An exposed isoleucine, on a helix rich in lysine and glutamate, lay at the middle of the site where a nanobody (VHH) was modelled against its target, a sporulation protein.

Target sequence: MKRALIFVFMLVALAGCNGAKSQSEIEVKPLGNYTAVDQSEAEKAKKHIIQMEEVIEVKAVTLEKDLYLAVKVKHFDRLRLKKIRQNGFRRLEKTFPKKTIHVSTDKKIFMELDKIEKELRKNSITKKELEKRLKKLDEDMKG

Starting nanobody: EVQLVESGGGVVQPGGSLRLSCVASRISVSSLSVAWYRQTPGNQRDWLATILSSGSTYYADSVKGRFTVSRDNAKNTVYLQMNSLRPEDTALYYCRDKRSPYWGQGTLVTVSS

A model of the two together, with the target as the first chain:
Amino acid sequence: MKRALIFVFMLVALAGCNGAKSQSEIEVKPLGNYTAVDQSEAEKAKKHIIQMEEVIEVKAVTLEKDLYLAVKVKHFDRLRLKKIRQNGFRRLEKTFPKKTIHVSTDKKIFMELDKIEKELRKNSITKKELEKRLKKLDEDMKG
Amino acid sequence: EVQLVESGGGVVQPGGSLRLSCVASRISVSSLSVAWYRQTPGNQRDWLATILSSGSTYYADSVKGRFTVSRDNAKNTVYLQMNSLRPEDTALYYCRDKRSPYWGQGTLVTVSS
């Protein structure tokens, strides 16, 4: 969606000398997929997880049977982070019983998923590249 | 520390529309994840919608297609546009920064014929 919106905005800018958009892009919708896997299920997962009281932000990417999700939370200790991950996993397991679900509270994982989301939105990552990035991310999550 | 103030509530007929405002102070609204809730007496607050700092939005099934959350950075405001209102939408409406435990006073929406 961001990539389609960016293209539309660029075309409008060329046609009309419109000034800078005074608002940040208000709404970002997943485009589904034109170069990589459809991210509708990742977006559905984020909808379930953002309802958790502890969760400030959420990022998620899916490929085939895998669903990778990371959350940003306000304050945490190790026991609280573990509970948050367990609760997140249980919520998603109910919705996606056939997916292998990976939930993280790690800042580095959150930032990597954010980068992948942006690349998917810009159509700047192929399916093969996505597979490689997620393999590396999976290794990083296991430690 | 972050203060969000709800406004725009009122009385409206079924099928009508109303736009609620959530004005932020002391911090740019563009850096916040803001959620809307509503509450009827004797019940817990129901989540309605969230707009993330990225601009992504999520809606409860009960309001999807009727309610729209949006953000105007120039006015430092998050809006909840409510269309096709029903009597069951009558409630106190709250906006809240997801990082804060703070709840404002809310803004009352009454949908009655």
């Amino acid at each position: 969606m961001k990539r389609a919106l960016i293209f539309v905005f660029m075309l409008v800018a060329l046609a009309g000398c419109n000034g800078a958009k005074s608002q940040s892009e208000i709404e970002v919708k997943p485009l589904g997929n034109y170069t990589a896997v459809d991210q509708s299920e990742a977006e559905k997962a984020k909808k379930h997880i953002i309802q958790m009281e502890e969760v400030i932000e959420v990022k998620a990417v899916t490929l085939e049977k895998d669903l990778y999700l990371a959350v940003k939370v306000k304050h945490f200790d190790r026991l609280r982070l573990k509970k948050i991950r367990q609760n997140g996993f249980r919520r998603l397991e109910k919705t996606f019983p056939k997916k292998t679900i990976h939930v993280s509270t790690d800042k580095k994982i959150f930032m990597e998923l954010d980068k992948i989301e942006k690349e998917l939105r810009k159509n700047s990552i192929t399916k093969k590249e996505l597979e490689k990035r997620l393999k590396k991310l999976d290794e990083d999550m296991k430690g | 520390e972050v203060q969000l103030v709800e406004s725009g509530g009122g009385v409206v007929q079924p099928g009508g529309s109303l736009r609620l405002s959530c004005v932020a102070s002391r911090i740019s609204v563009s850096s916040l994840s803001v959620a809307w809730y509503r509450q009827t007496p004797g019940n817990q607050r129901d989540w309605l919608a969230t707009i993330l700092s990225s601009g992504s939005t999520y809606y409860a099934d009960s309001v999807k297609g009727r309610f729209t959350v949006s953000r105007d950075n120039a006015k430092n405001t998050v809006y909840l546009q409510m269309n096709s209102l029903r009597p069951e939408d009558t409630a106190l409406y709250y906006c809240r920064d997801k990082r804060s435990p703070y709840w404002g006073q809310g803004t009352l929406v009454t949908v009655s014929s």

All structures, and the effect of every edit, were inferred from computation rather than measured. Residues are numbered sequentially along each chain, not by an antibody scheme. Each step edited the best nanobody so far, called the parent sequence.

In the first step, the Thr50→Tyr/Gly55→Asn mutant was expected to bind less avidly than the parent sequence. In the binder's CDR2, Thr50 had rested against the central isoleucine, target Ile50, while Gly55 had grazed target Ile26 and Val28. The mutant could not be placed reliably. Either larger side chain might have crowded the interface.

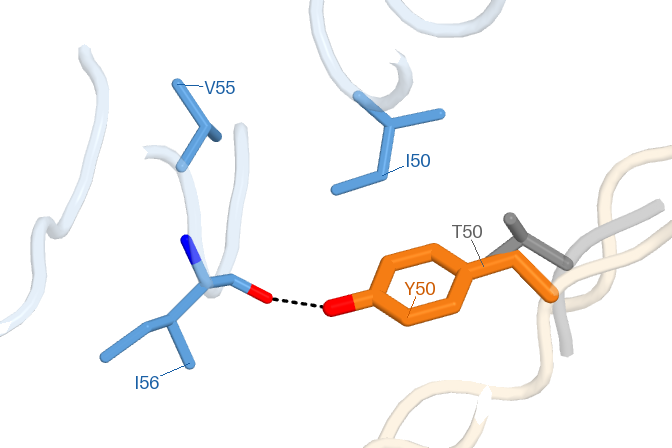
Thr50→Tyr near target Ile50, Val55 and Ile56, with the old side chain gray, the new one orange and target residues blue. In every panel, a dashed line is a polar contact in that particular model; the description keeps to bonds found in a majority of the models.

For Gly55→Ala alone, the predicted verdict was unfavorable. Glycine's glancing contacts gave way to an uncertain binding position. Since even a methyl group was unwelcome, the loop may have needed glycine's small size or backbone freedom.

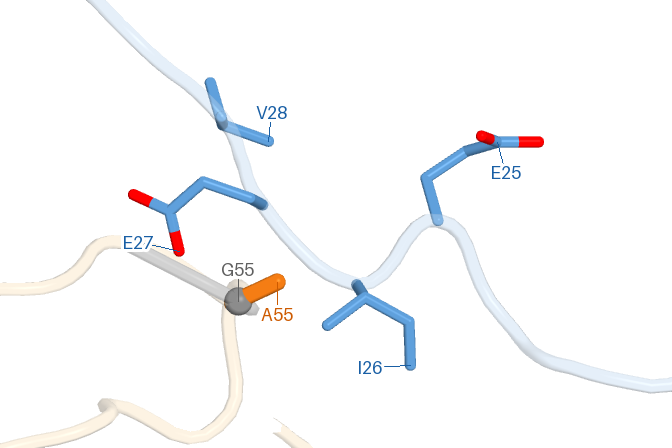
Gly55→Ala, overlaid on the parent's pose, beside target Glu25, Ile26, Glu27 and Val28.

The Ser33→Trp variant's modelled binding underperformed the parent sequence. Ser33, in CDR1, had hydrogen-bonded to target Glu57 and the backbone of target Ile56. No dependable complex emerged with tryptophan, whose bulky ring probably could not stand in for a small hydroxyl so near the target strand.

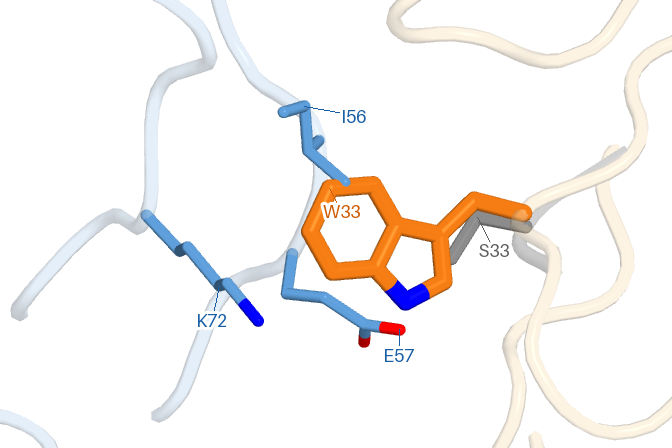
Ser33→Trp, overlaid on the parent's pose, with target Ile56, Glu57 and Lys72.

The computed effect of Ser54→Arg/Arg99→Asn was to reduce binding. Ser54 in CDR2 had only brushed target Val28, whereas Arg99 in CDR3 had lain against target Ile56. Asparagine's shorter chain might have lost that packing, but the variant's placement was unresolved and neither edit could be singled out.

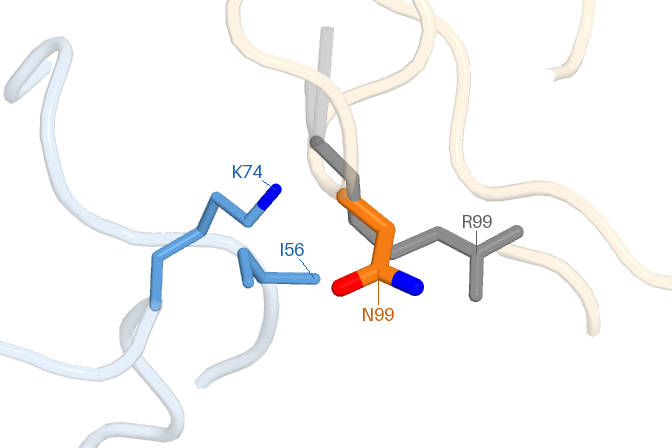
Arg99→Asn beside target Ile56 and Lys74.

The Ser54→Arg/Tyr58→Thr variant, set against the parent sequence, was a weaker predicted binder. Tyr58 in CDR2 had covered target Lys46, Lys47 and Ile50 and hydrogen-bonded to target Glu43. The variant had no convincing fit. Threonine would cover less of that helix, although Arg54, shared with the previous step, could also have been responsible.

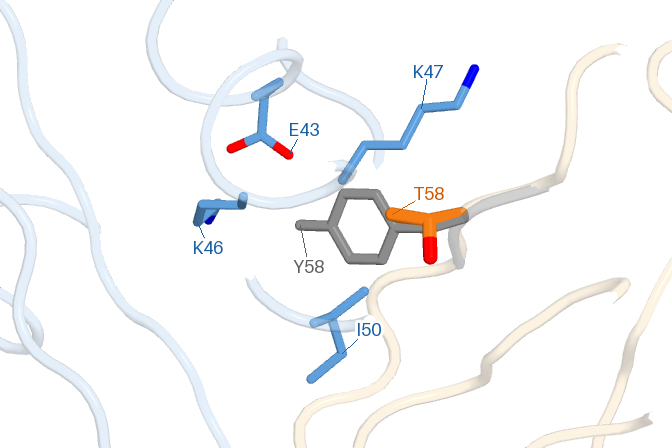
Tyr58→Thr, overlaid on the parent's pose, against target Glu43, Lys46, Lys47 and Ile50.

The Ser53→Ile/Arg96→Lys mutant was expected to bind less avidly than the parent sequence. Ser53 in CDR2 had hydrogen-bonded to target Glu57, and Arg96 in CDR3 had formed a salt bridge with target Glu53. The new contacts could not be established. Isoleucine lacks a hydroxyl and lysine has less reach than arginine, so either link might have suffered.

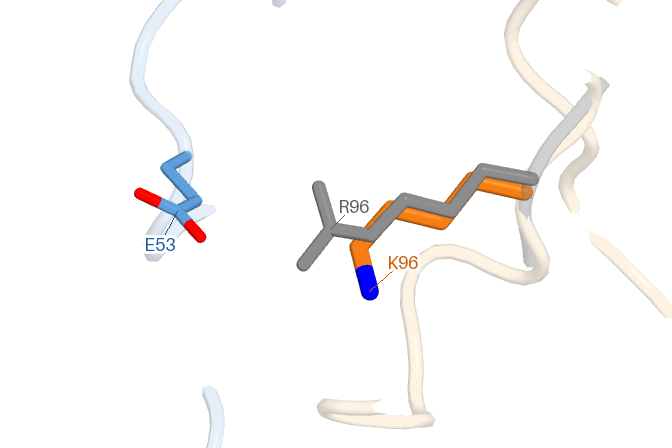
Arg96→Lys beside target Glu53.

For Ser56→Arg/Arg99→Phe, the predicted verdict was unfavorable. Ser56 in CDR2 had skimmed target Val28, and Arg99 had leaned on target Ile56. Phenylalanine could in principle suit an isoleucine neighbor, but the pair yielded no trustworthy arrangement, leaving the cause open.

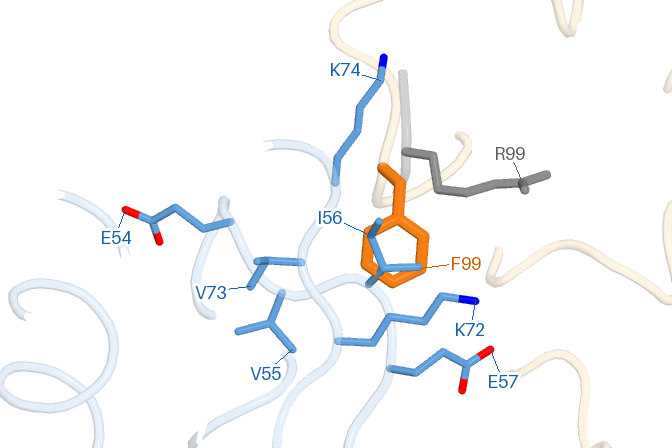
Arg99→Phe, overlaid on the parent's pose, near target Ile56, Lys72 and Lys74.

The Leu52→Thr variant's modelled binding far outperformed the parent sequence. Leucine at this CDR2 position had touched target Ile50; threonine instead sat against target Glu57 and hydrogen-bonded to it. Binder Ser54 also gained a hydrogen bond to that glutamate, while binder Tyr58 lost its bond to target Glu43 and its packing against target Lys47. A smaller, polar residue apparently let the loop gather around the carboxylate, outweighing those losses. The edit was carried forward.

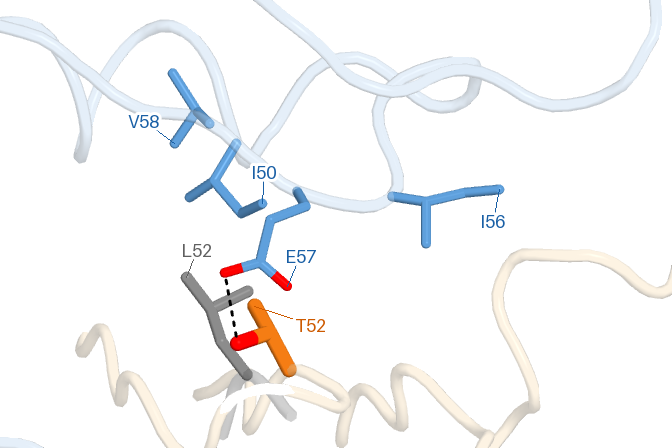
Leu52→Thr among target Ile50, Ile56, Glu57 and Val58.

The computed effect of Gly55→Pro/Tyr58→Arg was to reduce binding sharply relative to the new parent sequence. Gly55 had lightly met target Ile26, Glu27 and Val28, and Tyr58 had rested on target Lys46 and Ile50. The variant found no settled position. Proline may have distorted the turn, and arginine would have brought positive charge toward the helix's lysines.

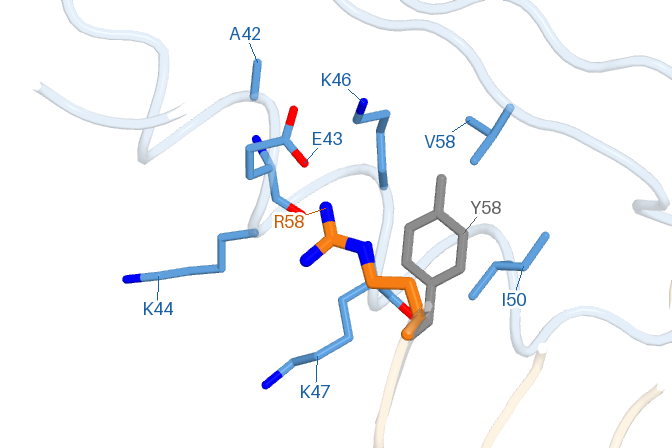
Tyr58→Arg, overlaid on the parent's pose, near target Glu43, Lys46, Lys47 and Ile50.

The Lys98→Arg variant was a much weaker predicted binder than the parent sequence. Lys98 in CDR3 had hydrogen-bonded to the backbone of target Ile50, Met52 and Val55. Arginine kept the first two but exchanged Val55 for Gln51, and binder Ser53 regained a bond to target Glu57. The size of the loss suggested that lysine's compact ammonium group fitted the carbonyls at the helix's end better than a broad, flat guanidinium.

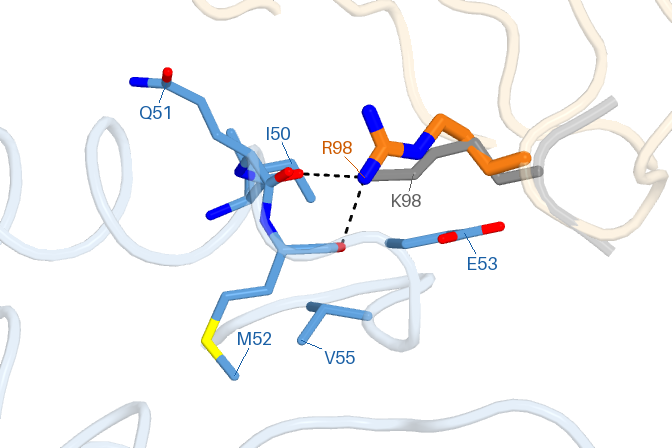
Lys98→Arg with target Ile50, Gln51, Met52 and Val55.

The Ser53→Arg/Ser54→Glu mutant was expected to bind less avidly than the parent sequence. Ser53 had been in marginal contact with target Glu57, and Ser54 had hydrogen-bonded to it. Arg53 formed a salt bridge with that glutamate but approached target Lys72; Glu54 paired with target Lys59 but approached target Glu57 and Asp114. Binder Trp47 gained contact with target Ile50, while binder Thr52 lost its hold on target Glu57. That loss and the neighboring like charges probably outweighed the new bridges.

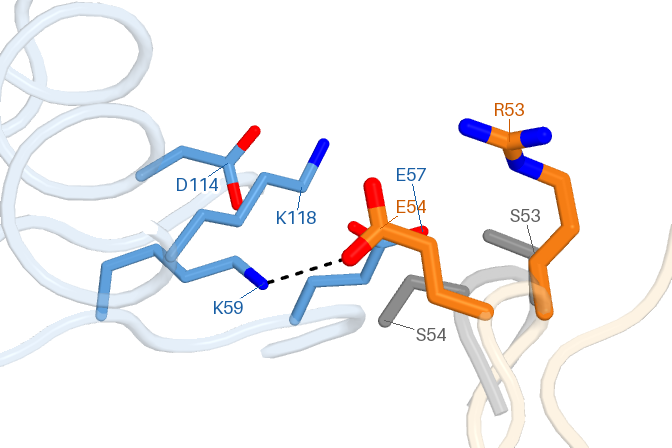
Ser53→Arg/Ser54→Glu near target Glu57, Lys59, Asp114 and Lys118.

For Tyr59→Ser, the predicted verdict was neutral. The CDR2 tyrosine had scarcely reached target Lys47, and serine hydrogen-bonded to that lysine through its own backbone. The side chain seemed to matter little, and the edit was not kept.

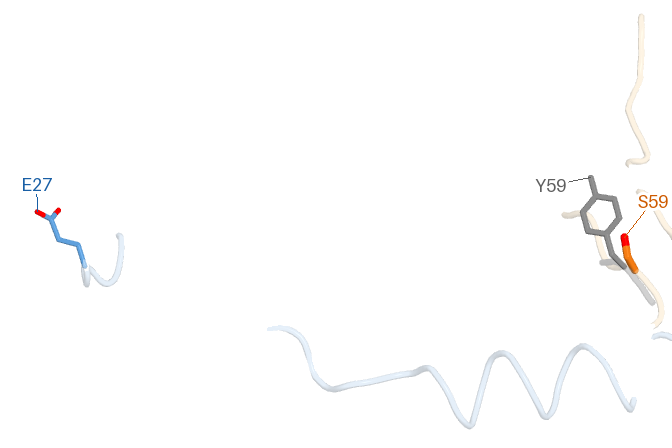
Tyr59→Ser shown with target Glu27.

The Lys98→Asp variant's modelled binding fell far below that of the parent sequence. Lysine had donated hydrogen bonds to the target backbone, and with aspartate no credible complex formed. A carboxylate cannot supply those bonds and would probably be repelled by the carbonyl oxygens.

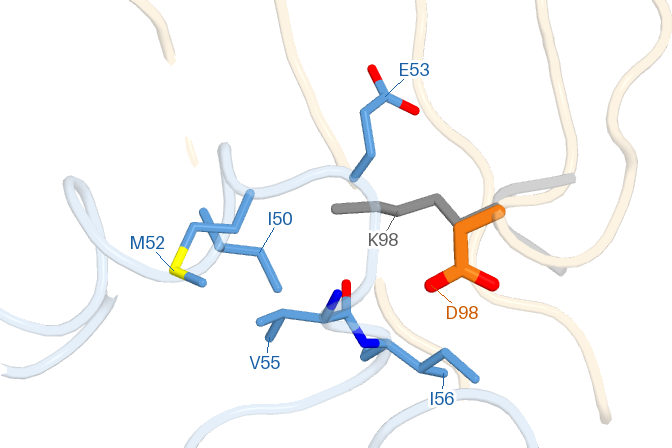
Lys98→Asp, overlaid on the parent's pose, near target Ile50, Met52, Glu53 and Val55.

The computed effect of Tyr58→Trp/Lys98→Tyr was to reduce binding greatly. The edits replaced both the ring lying on target Lys46 and Ile50 and the lysine gripping the target backbone, and the binding position became unclear. Given the other edits at position 98, losing lysine could have sufficed, so tryptophan's own effect remained unknown.

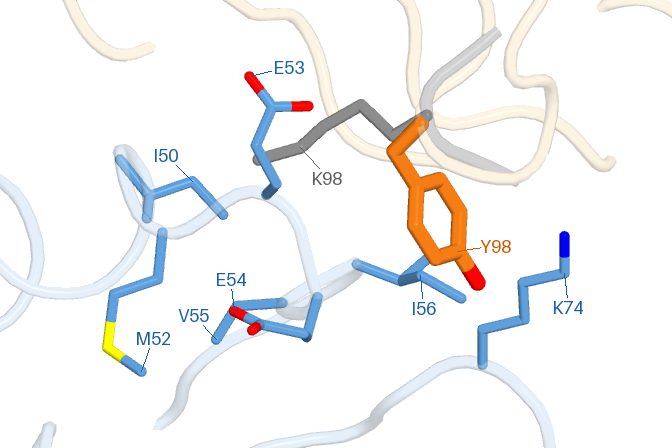
Lys98→Tyr, overlaid on the parent's pose, near target Ile50, Met52, Glu53 and Val55.

The Thr57→Tyr variant, set against the parent sequence, was a stronger predicted binder. Threonine in CDR2 had only just reached target Glu27, whereas tyrosine lay against both Glu27 and Pro30 of the target. Aromatic rings pack well with proline, and this one plausibly extended the interface onto a little-used loop. The edit joined Leu52→Thr in the parent sequence.

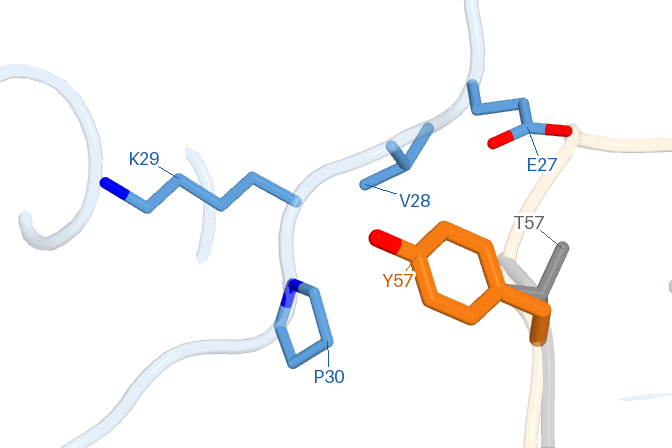
Thr57→Tyr along target Glu27, Val28, Lys29 and Pro30.

The Thr50→Ile/Pro101→Thr mutant was expected to bind more avidly than the parent sequence. Binder position 50 met target Ile50 both before and after, while position 101 in CDR3 made no lasting target contact in either form. Binder Trp47 lost its contact with target Lys47. A better hydrophobic match between the two isoleucines was a plausible explanation, but removing proline could also have altered CDR3, and neither edit was tested alone. Both were kept.

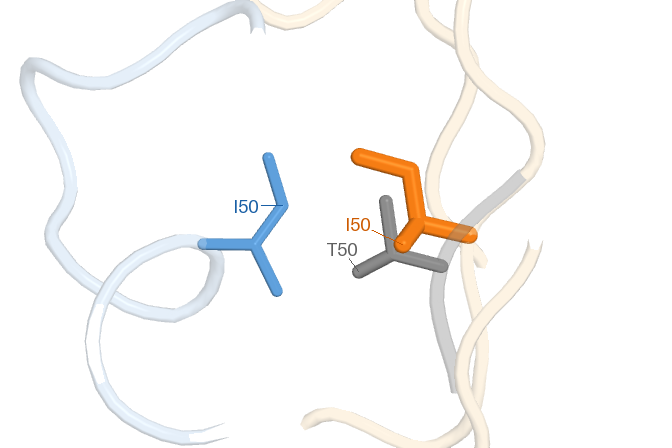
Binder Thr50→Ile facing target Ile50.

The best design overall carried Thr50→Ile/Leu52→Thr/Thr57→Tyr/Pro101→Thr. It was predicted to bind far better than the starting nanobody, with a confidently modelled interface.

Final nanobody: EVQLVESGGGVVQPGGSLRLSCVASRISVSSLSVAWYRQTPGNQRDWLAIITSSGSYYYADSVKGRFTVSRDNAKNTVYLQMNSLRPEDTALYYCRDKRSTYWGQGTLVTVSS

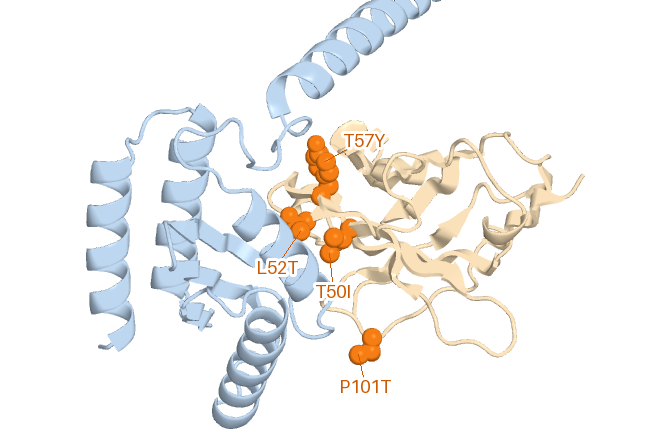
The final complex, with the target pale blue, the binder pale orange and side chains that differ from the start as orange spheres.

The predictions favored a binder that covered the target helix with nonpolar and aromatic surface: binder Ile50 and Tyr58 over target Ile50, and Trp47 against target Gln51. They also favored a ring at binder position 57 to reach target Pro30. Along the target strand they preferred small hydroxyl side chains, with binder Ser33 at the backbone of target Ile56, and Thr52, Ser53 and Ser54 around target Glu57. Lysine at binder position 98 was the clearest requirement, since even arginine could not replace it. Salt bridges from binder Arg96 to target Glu53 and from binder Asp61 to target Lys47 persisted, as did binder Arg99 against target Ile56, though none was tested in isolation.

The predictions disfavored replacing binder Lys98 or Gly55 and adding bulk at position 33. Every variant that put new charges into CDR2 also fared worse, although each carried two edits. Despite the target's many charged residues, the modelled gains came with neutral side chains, well-placed hydrogen bonds and added packing.